Student: The target is the peptidase S24/S26A/S26B/S26C domain-containing protein from Thermomonas.

Target sequence: METTTANVRIELAQDTLRQFGFLRMRATGSSMLPAIAPGDLLTFRACSADQAQPGQVVLLRRSQGLVAHRLVACEGALLTTRGDALAATDEPAATASLLGVLVGQERGLRNLPAGGRYWLRRQRAARWLIQRFDAAHRLLNRMPVLVRLAA

Starting binder: QKEKEKEEEAKFFLEPARDLLELFRKNKRGIDADSLVEKLAKILEEKAKKKGRKIDKKFLNDLLDFFLDILRSAQEAQKQ

Backbone model:
């Protein structure tokens, strides 16, 4: 029953995003702190991997469910993502596993910039630093908290 | 074998939910989300009765609550 509940919820969420182009879900966990907190109401827009850009928060289908993490890079048929609070990048995912991109975020009654306005600019800077300065990359990846988004 | 049973169990609930989600998509202005949740409950109860099985009440309520959230999410998307 409990595993069945999780599978039904994941499939319905995936169906909704595919059929309606948008999906609203509550964030759980803390892997995207400080940009996204548990309880935030997230709005995703359906998209393919070629419509997503590094620095955006993307929704991926993984083996254990749906994960909303920040897109770091697209290299060929693979995507690299990372939770903002986590030190390491996620295992690379197939581009086909990308379901959508975060376009709306509410905390209580307040509307927030989706995935944090500063993070988009910081992600460009962090990407540039990672490409140029290996030590900066290792420092950015040393936060060892892993949390996933669930519905 | 247990994985097949879990997949068939998930299908029992998922098929009627998917059917109603599709109905909601096609008839968005004429269908109330709460009425579709009631309809899902009735369909699942009738389906369970035909198969001689019981549905756990907590599970059913949690599924219906989630289905309502999904329909409201879809309704907001259609207001574009």

Tutor: All structures and binding changes here are computed predictions, not observations.

Student: The first round is K6H, in binder helix 1, where K6 has no steady target contact. True or false: predicted binding falls below that of the start, our reference.

Tutor: False; it is predicted to bind about as well. H6 reaches target T3, apparently too peripheral a contact to matter.

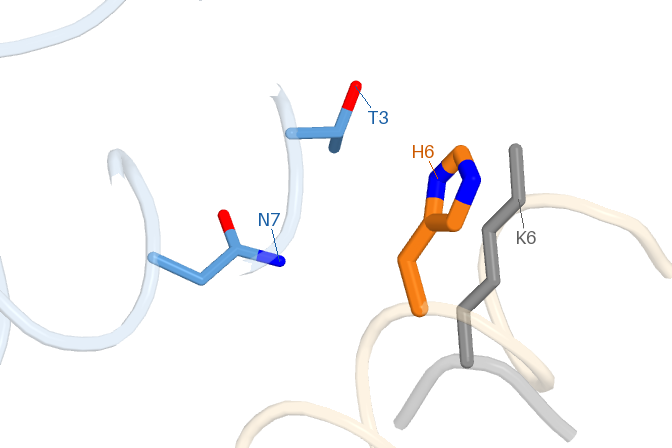
K6H near target T3 and N7, with the old side chain gray, the new one orange and target residues blue. These views use one predicted model apiece and draw its polar contacts as dashes; some don't hold up in repeat predictions, and the text doesn't count them.

Student: Binder E9, in helix 1, rests against target T4. Tell me if E9D compromises binding.

Tutor: No, predicted binding is intact. The shorter aspartate only grazes T4, suggesting that contact is dispensable.

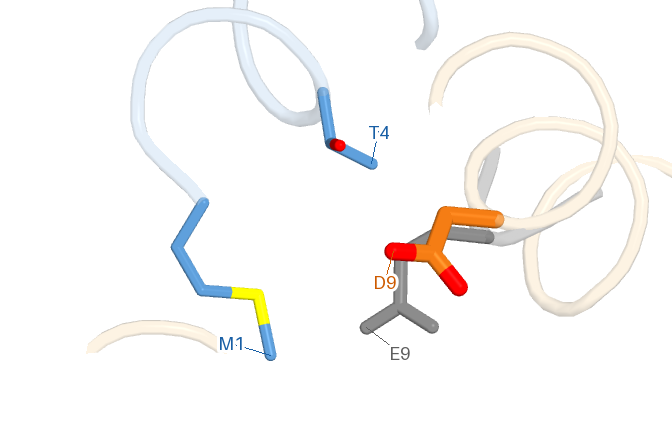
E9D near target M1 and T4.

Student: Binder R18 forms salt bridges with target E11 and D15. In helix 3, F66 touches target R9 and L12, and E76 pairs with target R24. Is R18H with F66T and E76Y deleterious?

Tutor: Yes, severely so in the prediction, with no reliable bound arrangement. Losing charge pairs or aromatic bulk could each explain it.

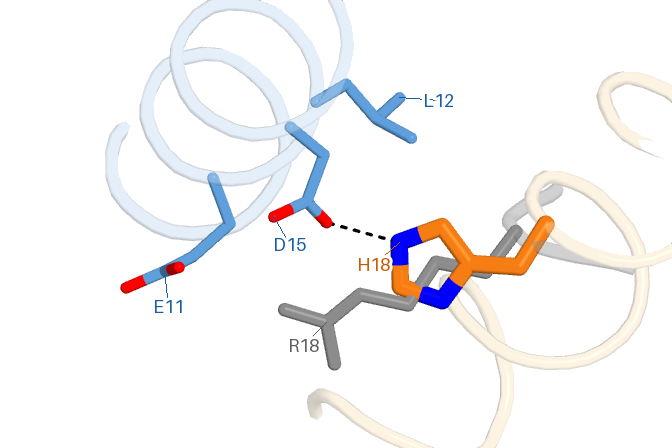
R18H near target E11, L12 and D15.

Student: Is R18N alone, replacing that partner of target E11 and D15, a gain-of-affinity mutation?

Tutor: No, predicted affinity drops sharply, and the binder cannot be placed confidently. Those acidic residues probably need a long, positive side chain opposite them.

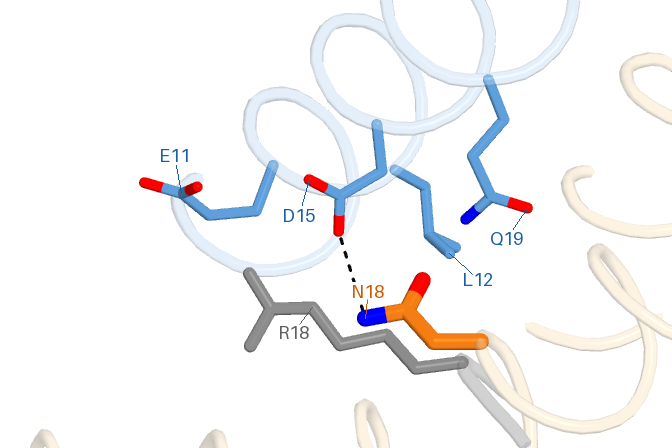
R18N near target E11, L12, D15 and Q19.

Student: Binder R25, in helix 1, lies against target Q19 and F20. True or false: R25T binds less well than the reference.

Tutor: True, predicted binding is weaker, and the placement is uncertain. Threonine may be too short to cover those residues as arginine does.

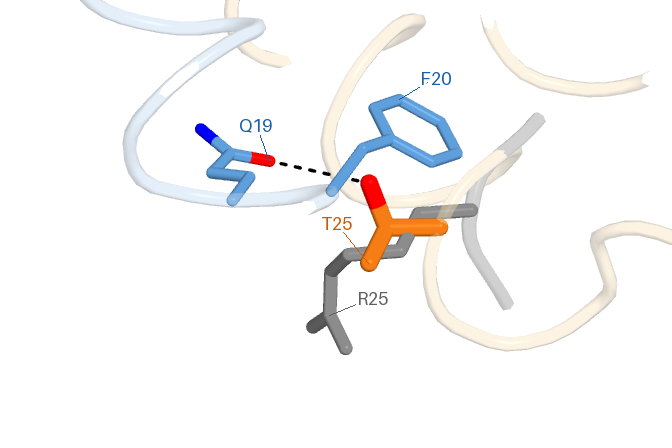
R25T near target Q19 and F20.

Student: In helix 3, binder F66 meets target R9 and L12, A74 meets F20, and A77 meets F22. Tell me if F66H, A74K and A77I together compromise binding.

Tutor: Yes, predicted binding is badly compromised, with no dependable complex. Polar groups at 66 and 74 may suit these greasy contacts poorly, but no mutation is isolated.

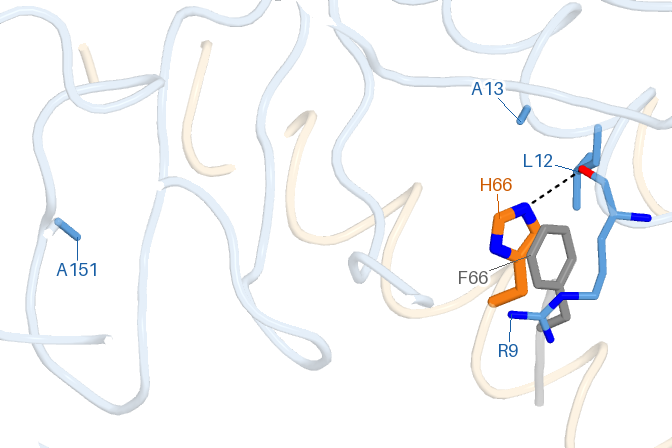
F66H near target R9, L12, A13 and A151.

Student: In helix 1, binder E9 touches target T4, A10 brushes T4 and V8, and F24 brushes F20. Is E9D with A10E and F24A deleterious?

Tutor: No, it is predicted to be neutral. E10 hydrogen-bonds to target N7, while binder F59 loses target M1. These positions seem tolerant, though effects could cancel.

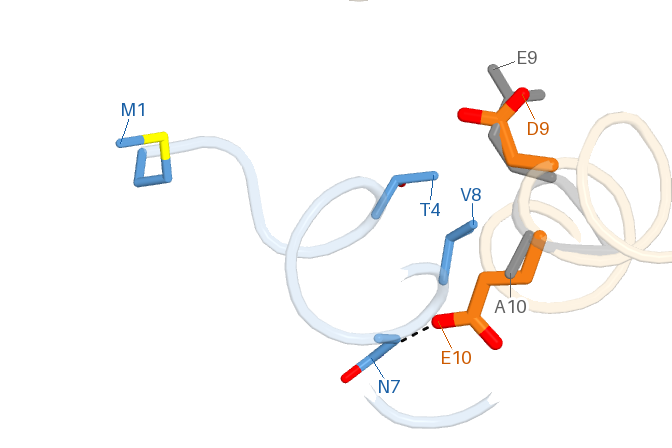
A10E and E9D near target M1, T4, N7 and V8.

Student: Binder L21, in helix 1, sits against target F20. Does L21W gain affinity?

Tutor: No, predicted affinity falls steeply, and no convincing complex emerges. Tryptophan is probably too large to fit against the target helix.

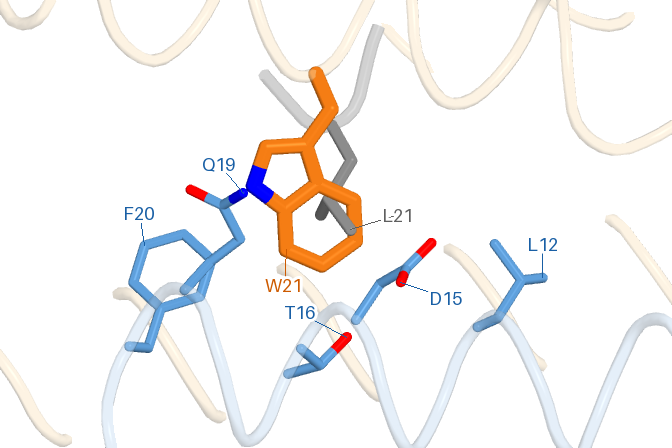
L21W near target L12, D15, T16, Q19 and F20.

Student: Binder A74 also contacts target F20. True or false: A74L weakens binding.

Tutor: False; predicted binding holds. L74 reaches target T16, F20 and F22, but binder S73 loses its hydrogen bond to target R24, and binder Q78 leaves F20. Gains and losses may balance. The start remains our reference.

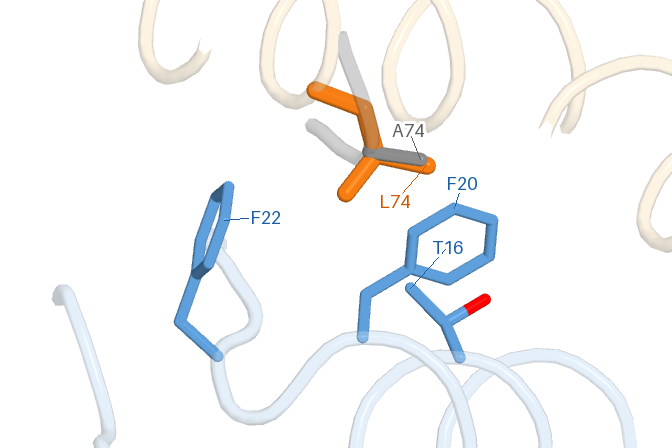
A74L near target T16, F20 and F22.

Student: Binder F24 only skims target F20. Tell me if F24L compromises binding.

Tutor: It doesn't; it strengthens predicted binding and becomes the reference. L24 has no steady target contact and binder F59 loses target M1, so the contacts don't explain the gain.

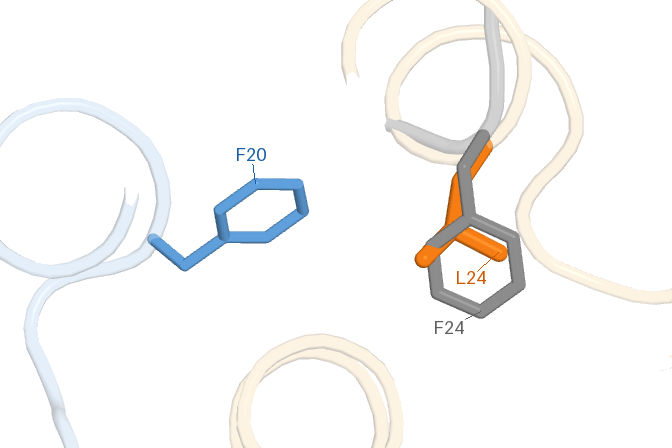
F24L near target F20.

Student: Binder L63, in helix 3, lightly touches target V8 and L12. Is L63M deleterious?

Tutor: Yes, it is predicted to be deleterious, although M63 settles against target T5 and V8. Leucine's compact shape may fit better; added contact is no guarantee of improvement.

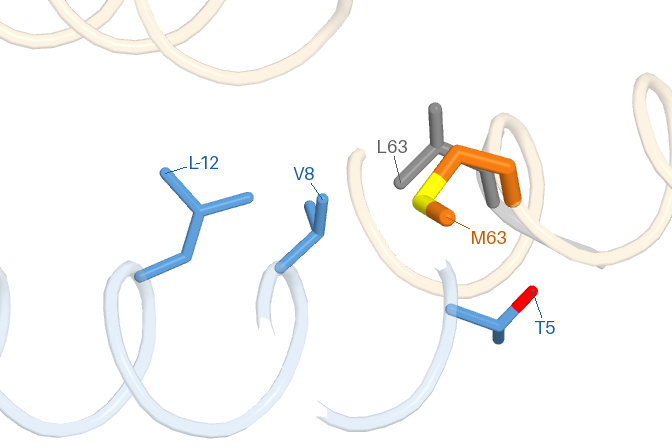
L63M near target T5, V8 and L12.

Student: Back at binder L21, against target F20, is L21I a gain-of-affinity mutation?

Tutor: No, it reduces predicted affinity. I21 still meets F20, and binder F59 gains target M1 and T4. With tryptophan also unfavorable, this position seems to read shape as well as hydrophobicity.

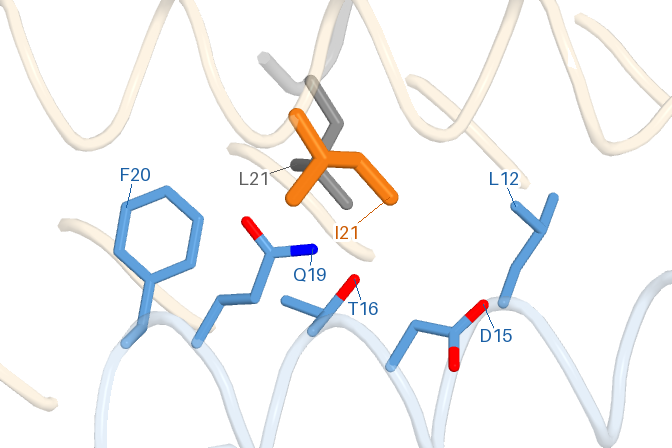
L21I near target L12, D15, T16, Q19 and F20.

Student: In helix 1, binder K2 has no steady contact, A10 grazes target T4 and V8, and F13 leans on both. True or false: K2M, A10L and F13Y together weaken binding.

Tutor: False; predicted binding is about equal, so the reference stays. M2 makes no lasting contact, and L10 gains target N7 and V8 while Y13 keeps only T4, perhaps an even trade.

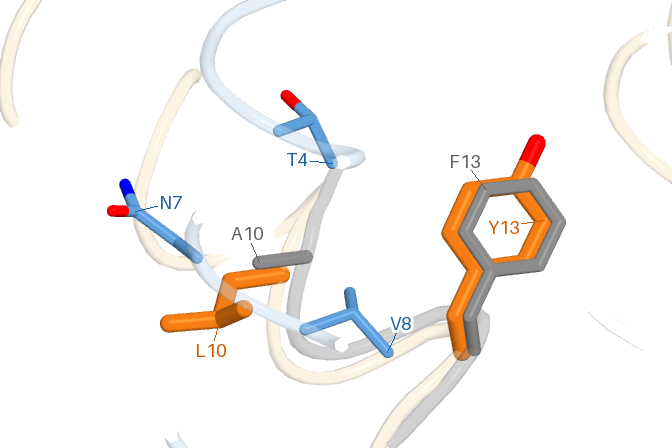
A10L and F13Y near target T4, N7 and V8.

Student: Binder L14, in helix 1, contacts target V8, E11 and L12. E22 brushes target Q19, and F67, in helix 3, brushes L12. Tell me if L14F, E22L and F67L compromise binding.

Tutor: Yes, heavily in the prediction, leaving the binder's placement unresolved. A ring at 14 may crowd the target helix, though the other mutations could contribute.

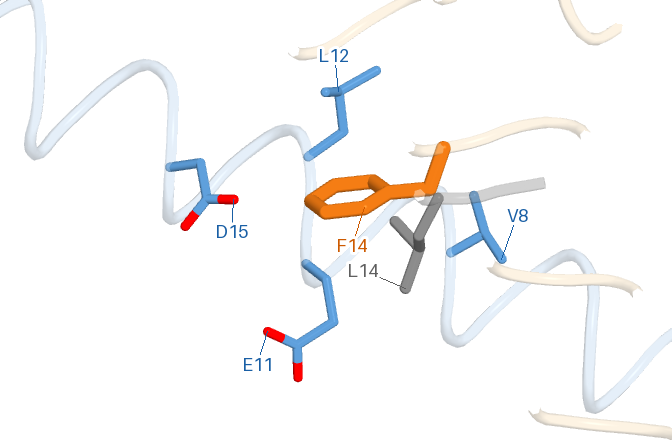
L14F near target V8, E11, L12 and D15.

Student: Binder S73, in helix 3, touches target R24 and hydrogen-bonds to its backbone. Is S73F deleterious?

Tutor: No, it is predicted to be advantageous, and becomes the reference. F73 spreads over L23, R24 and T43 on the target's strands. Burying that surface probably outweighs the lost hydrogen bond and several lost helix 1 contacts.

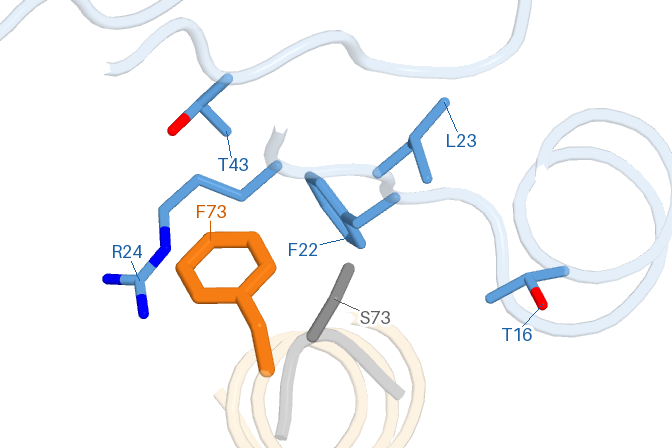
S73F near target T16, F22, L23, R24 and T43.

Student: Binder R18 pairs with target E11 and D15, F73 covers those strands, and A77 touches target F22. Do R18K, F73G and A77F together gain affinity?

Tutor: Yes, predicted affinity improves, and all three enter the reference. K18 keeps the E11 salt bridge. G73 hardly reaches R24, but F77 covers target F22, L23 and T43. The ring plausibly serves the same patch from one helical turn along, though credit belongs to the set.

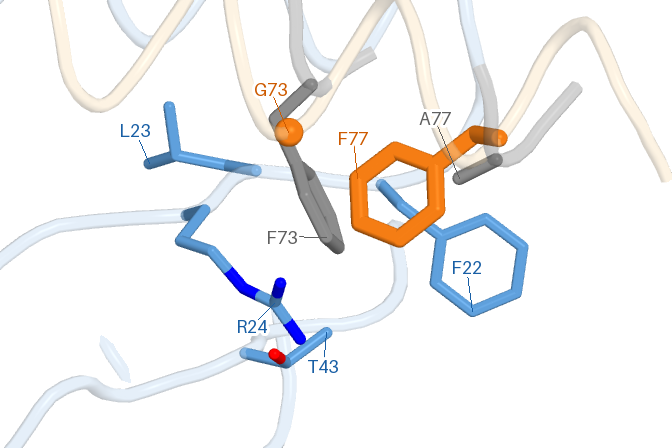
A77F and F73G near target F22, L23, R24 and T43.

Student: Binder R25 hydrogen-bonds to target Q19 and touches F20. In helix 3, D62 has no steady contact, and I70 meets target L12, T16 and L23. True or false: R25S, D62Y and I70L together weaken binding.

Tutor: True, predicted binding declines. S25 keeps its partners, and Y62 adds target T5 and a hydrogen bond to R9. However, L70 loses T16 and binder F77 loses L23, so looser hydrophobic packing may be the cost.

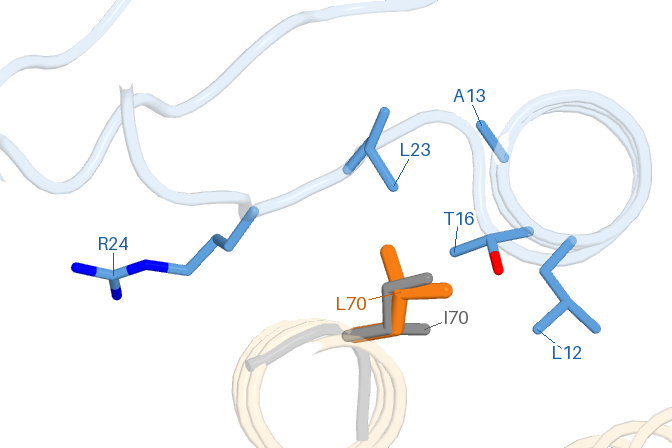
I70L near target L12, A13, T16, L23 and R24.

Student: Binder K18 pairs with target E11, R25 engages Q19 and F20, and L63 skims V8 and L12. Tell me if K18L, R25Y and L63F compromise binding.

Tutor: Yes, predicted binding suffers greatly. L18 touches target L12 and D15, Y25 stays on Q19 and F20, and F63 presses on V8 and L12. But the salt bridge and the Q19 hydrogen bond are gone. Losing the charge at 18 is a likely contributor, given R18N.

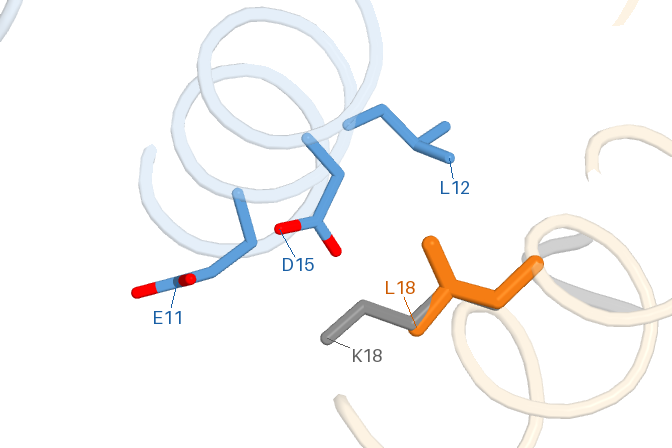
K18L near target E11, L12 and D15.

Student: Binder A10 grazes target T4 and V8, L14 contacts V8, E11 and L12, and E22 brushes Q19. Is A10L with L14T and E22K deleterious?

Tutor: No, it is predicted to be advantageous, and becomes the reference. L10 lies against target N7 and V8, T14 keeps leucine's partners, and K22 still brushes Q19. Binder K18 gains contact with target D15, and R25 hydrogen-bonds to Q19's backbone. A smaller residue at 14 may let the helices settle together, but no mutation is tested alone.

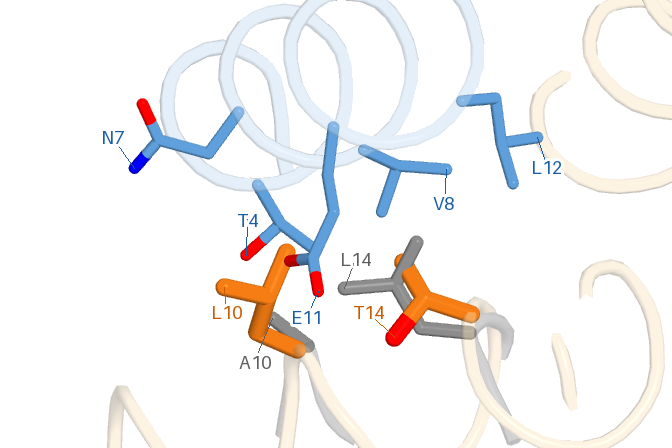
L14T and A10L near target T4, N7, V8, E11 and L12.

Student: Which design is best overall?

Tutor: That one, carrying A10L, L14T, R18K, E22K, F24L, S73G and A77F. It is predicted to bind far better than the start, with a confidently modelled interface.

Final sequence: QKEKEKEEELKFFTEPAKDLLKLLRKNKRGIDADSLVEKLAKILEEKAKKKGRKIDKKFLNDLLDFFLDILRGAQEFQKQ

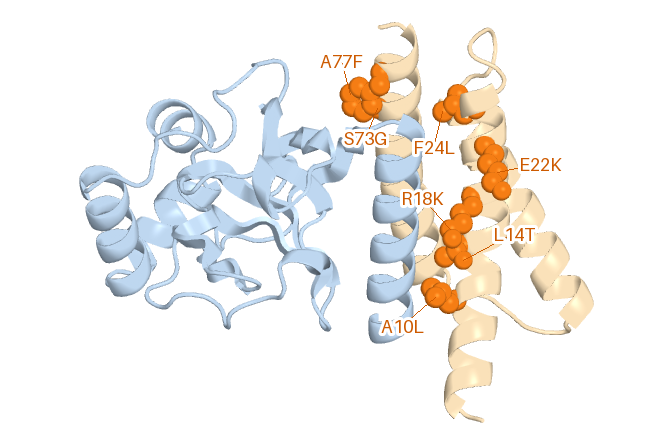
The final complex, with the target pale blue, the binder pale orange and side chains differing from the start as orange spheres.

Student: What does this target want from a binder?

Tutor: The predictions favor hydrophobic cover along the target's first helix and neighboring strands, edged with charge pairs. Binder L10, F13, T14 and A17 line the stretch from target T4 to L12, with F59, F66 and I70 covering it from helix 3. The strand patch at target F22, L23 and T43 favors an aromatic ring, from position 73 or, in the best design, from 77 alongside G73.

Position 18 favors arginine or lysine facing target E11 and D15, and 25 favors arginine over Q19 and F20. In the final model, binder D69 and E76 also pair with target R26 and R24, though neither is tested alone. Leucine is preferred at 21, 24 and 63.

The predictions argue against losing the charge at 18, shortening 25 or reshaping 21. More tentatively, since those mutations come in groups, they disfavor a bulky ring at 14 and a polar residue at 66.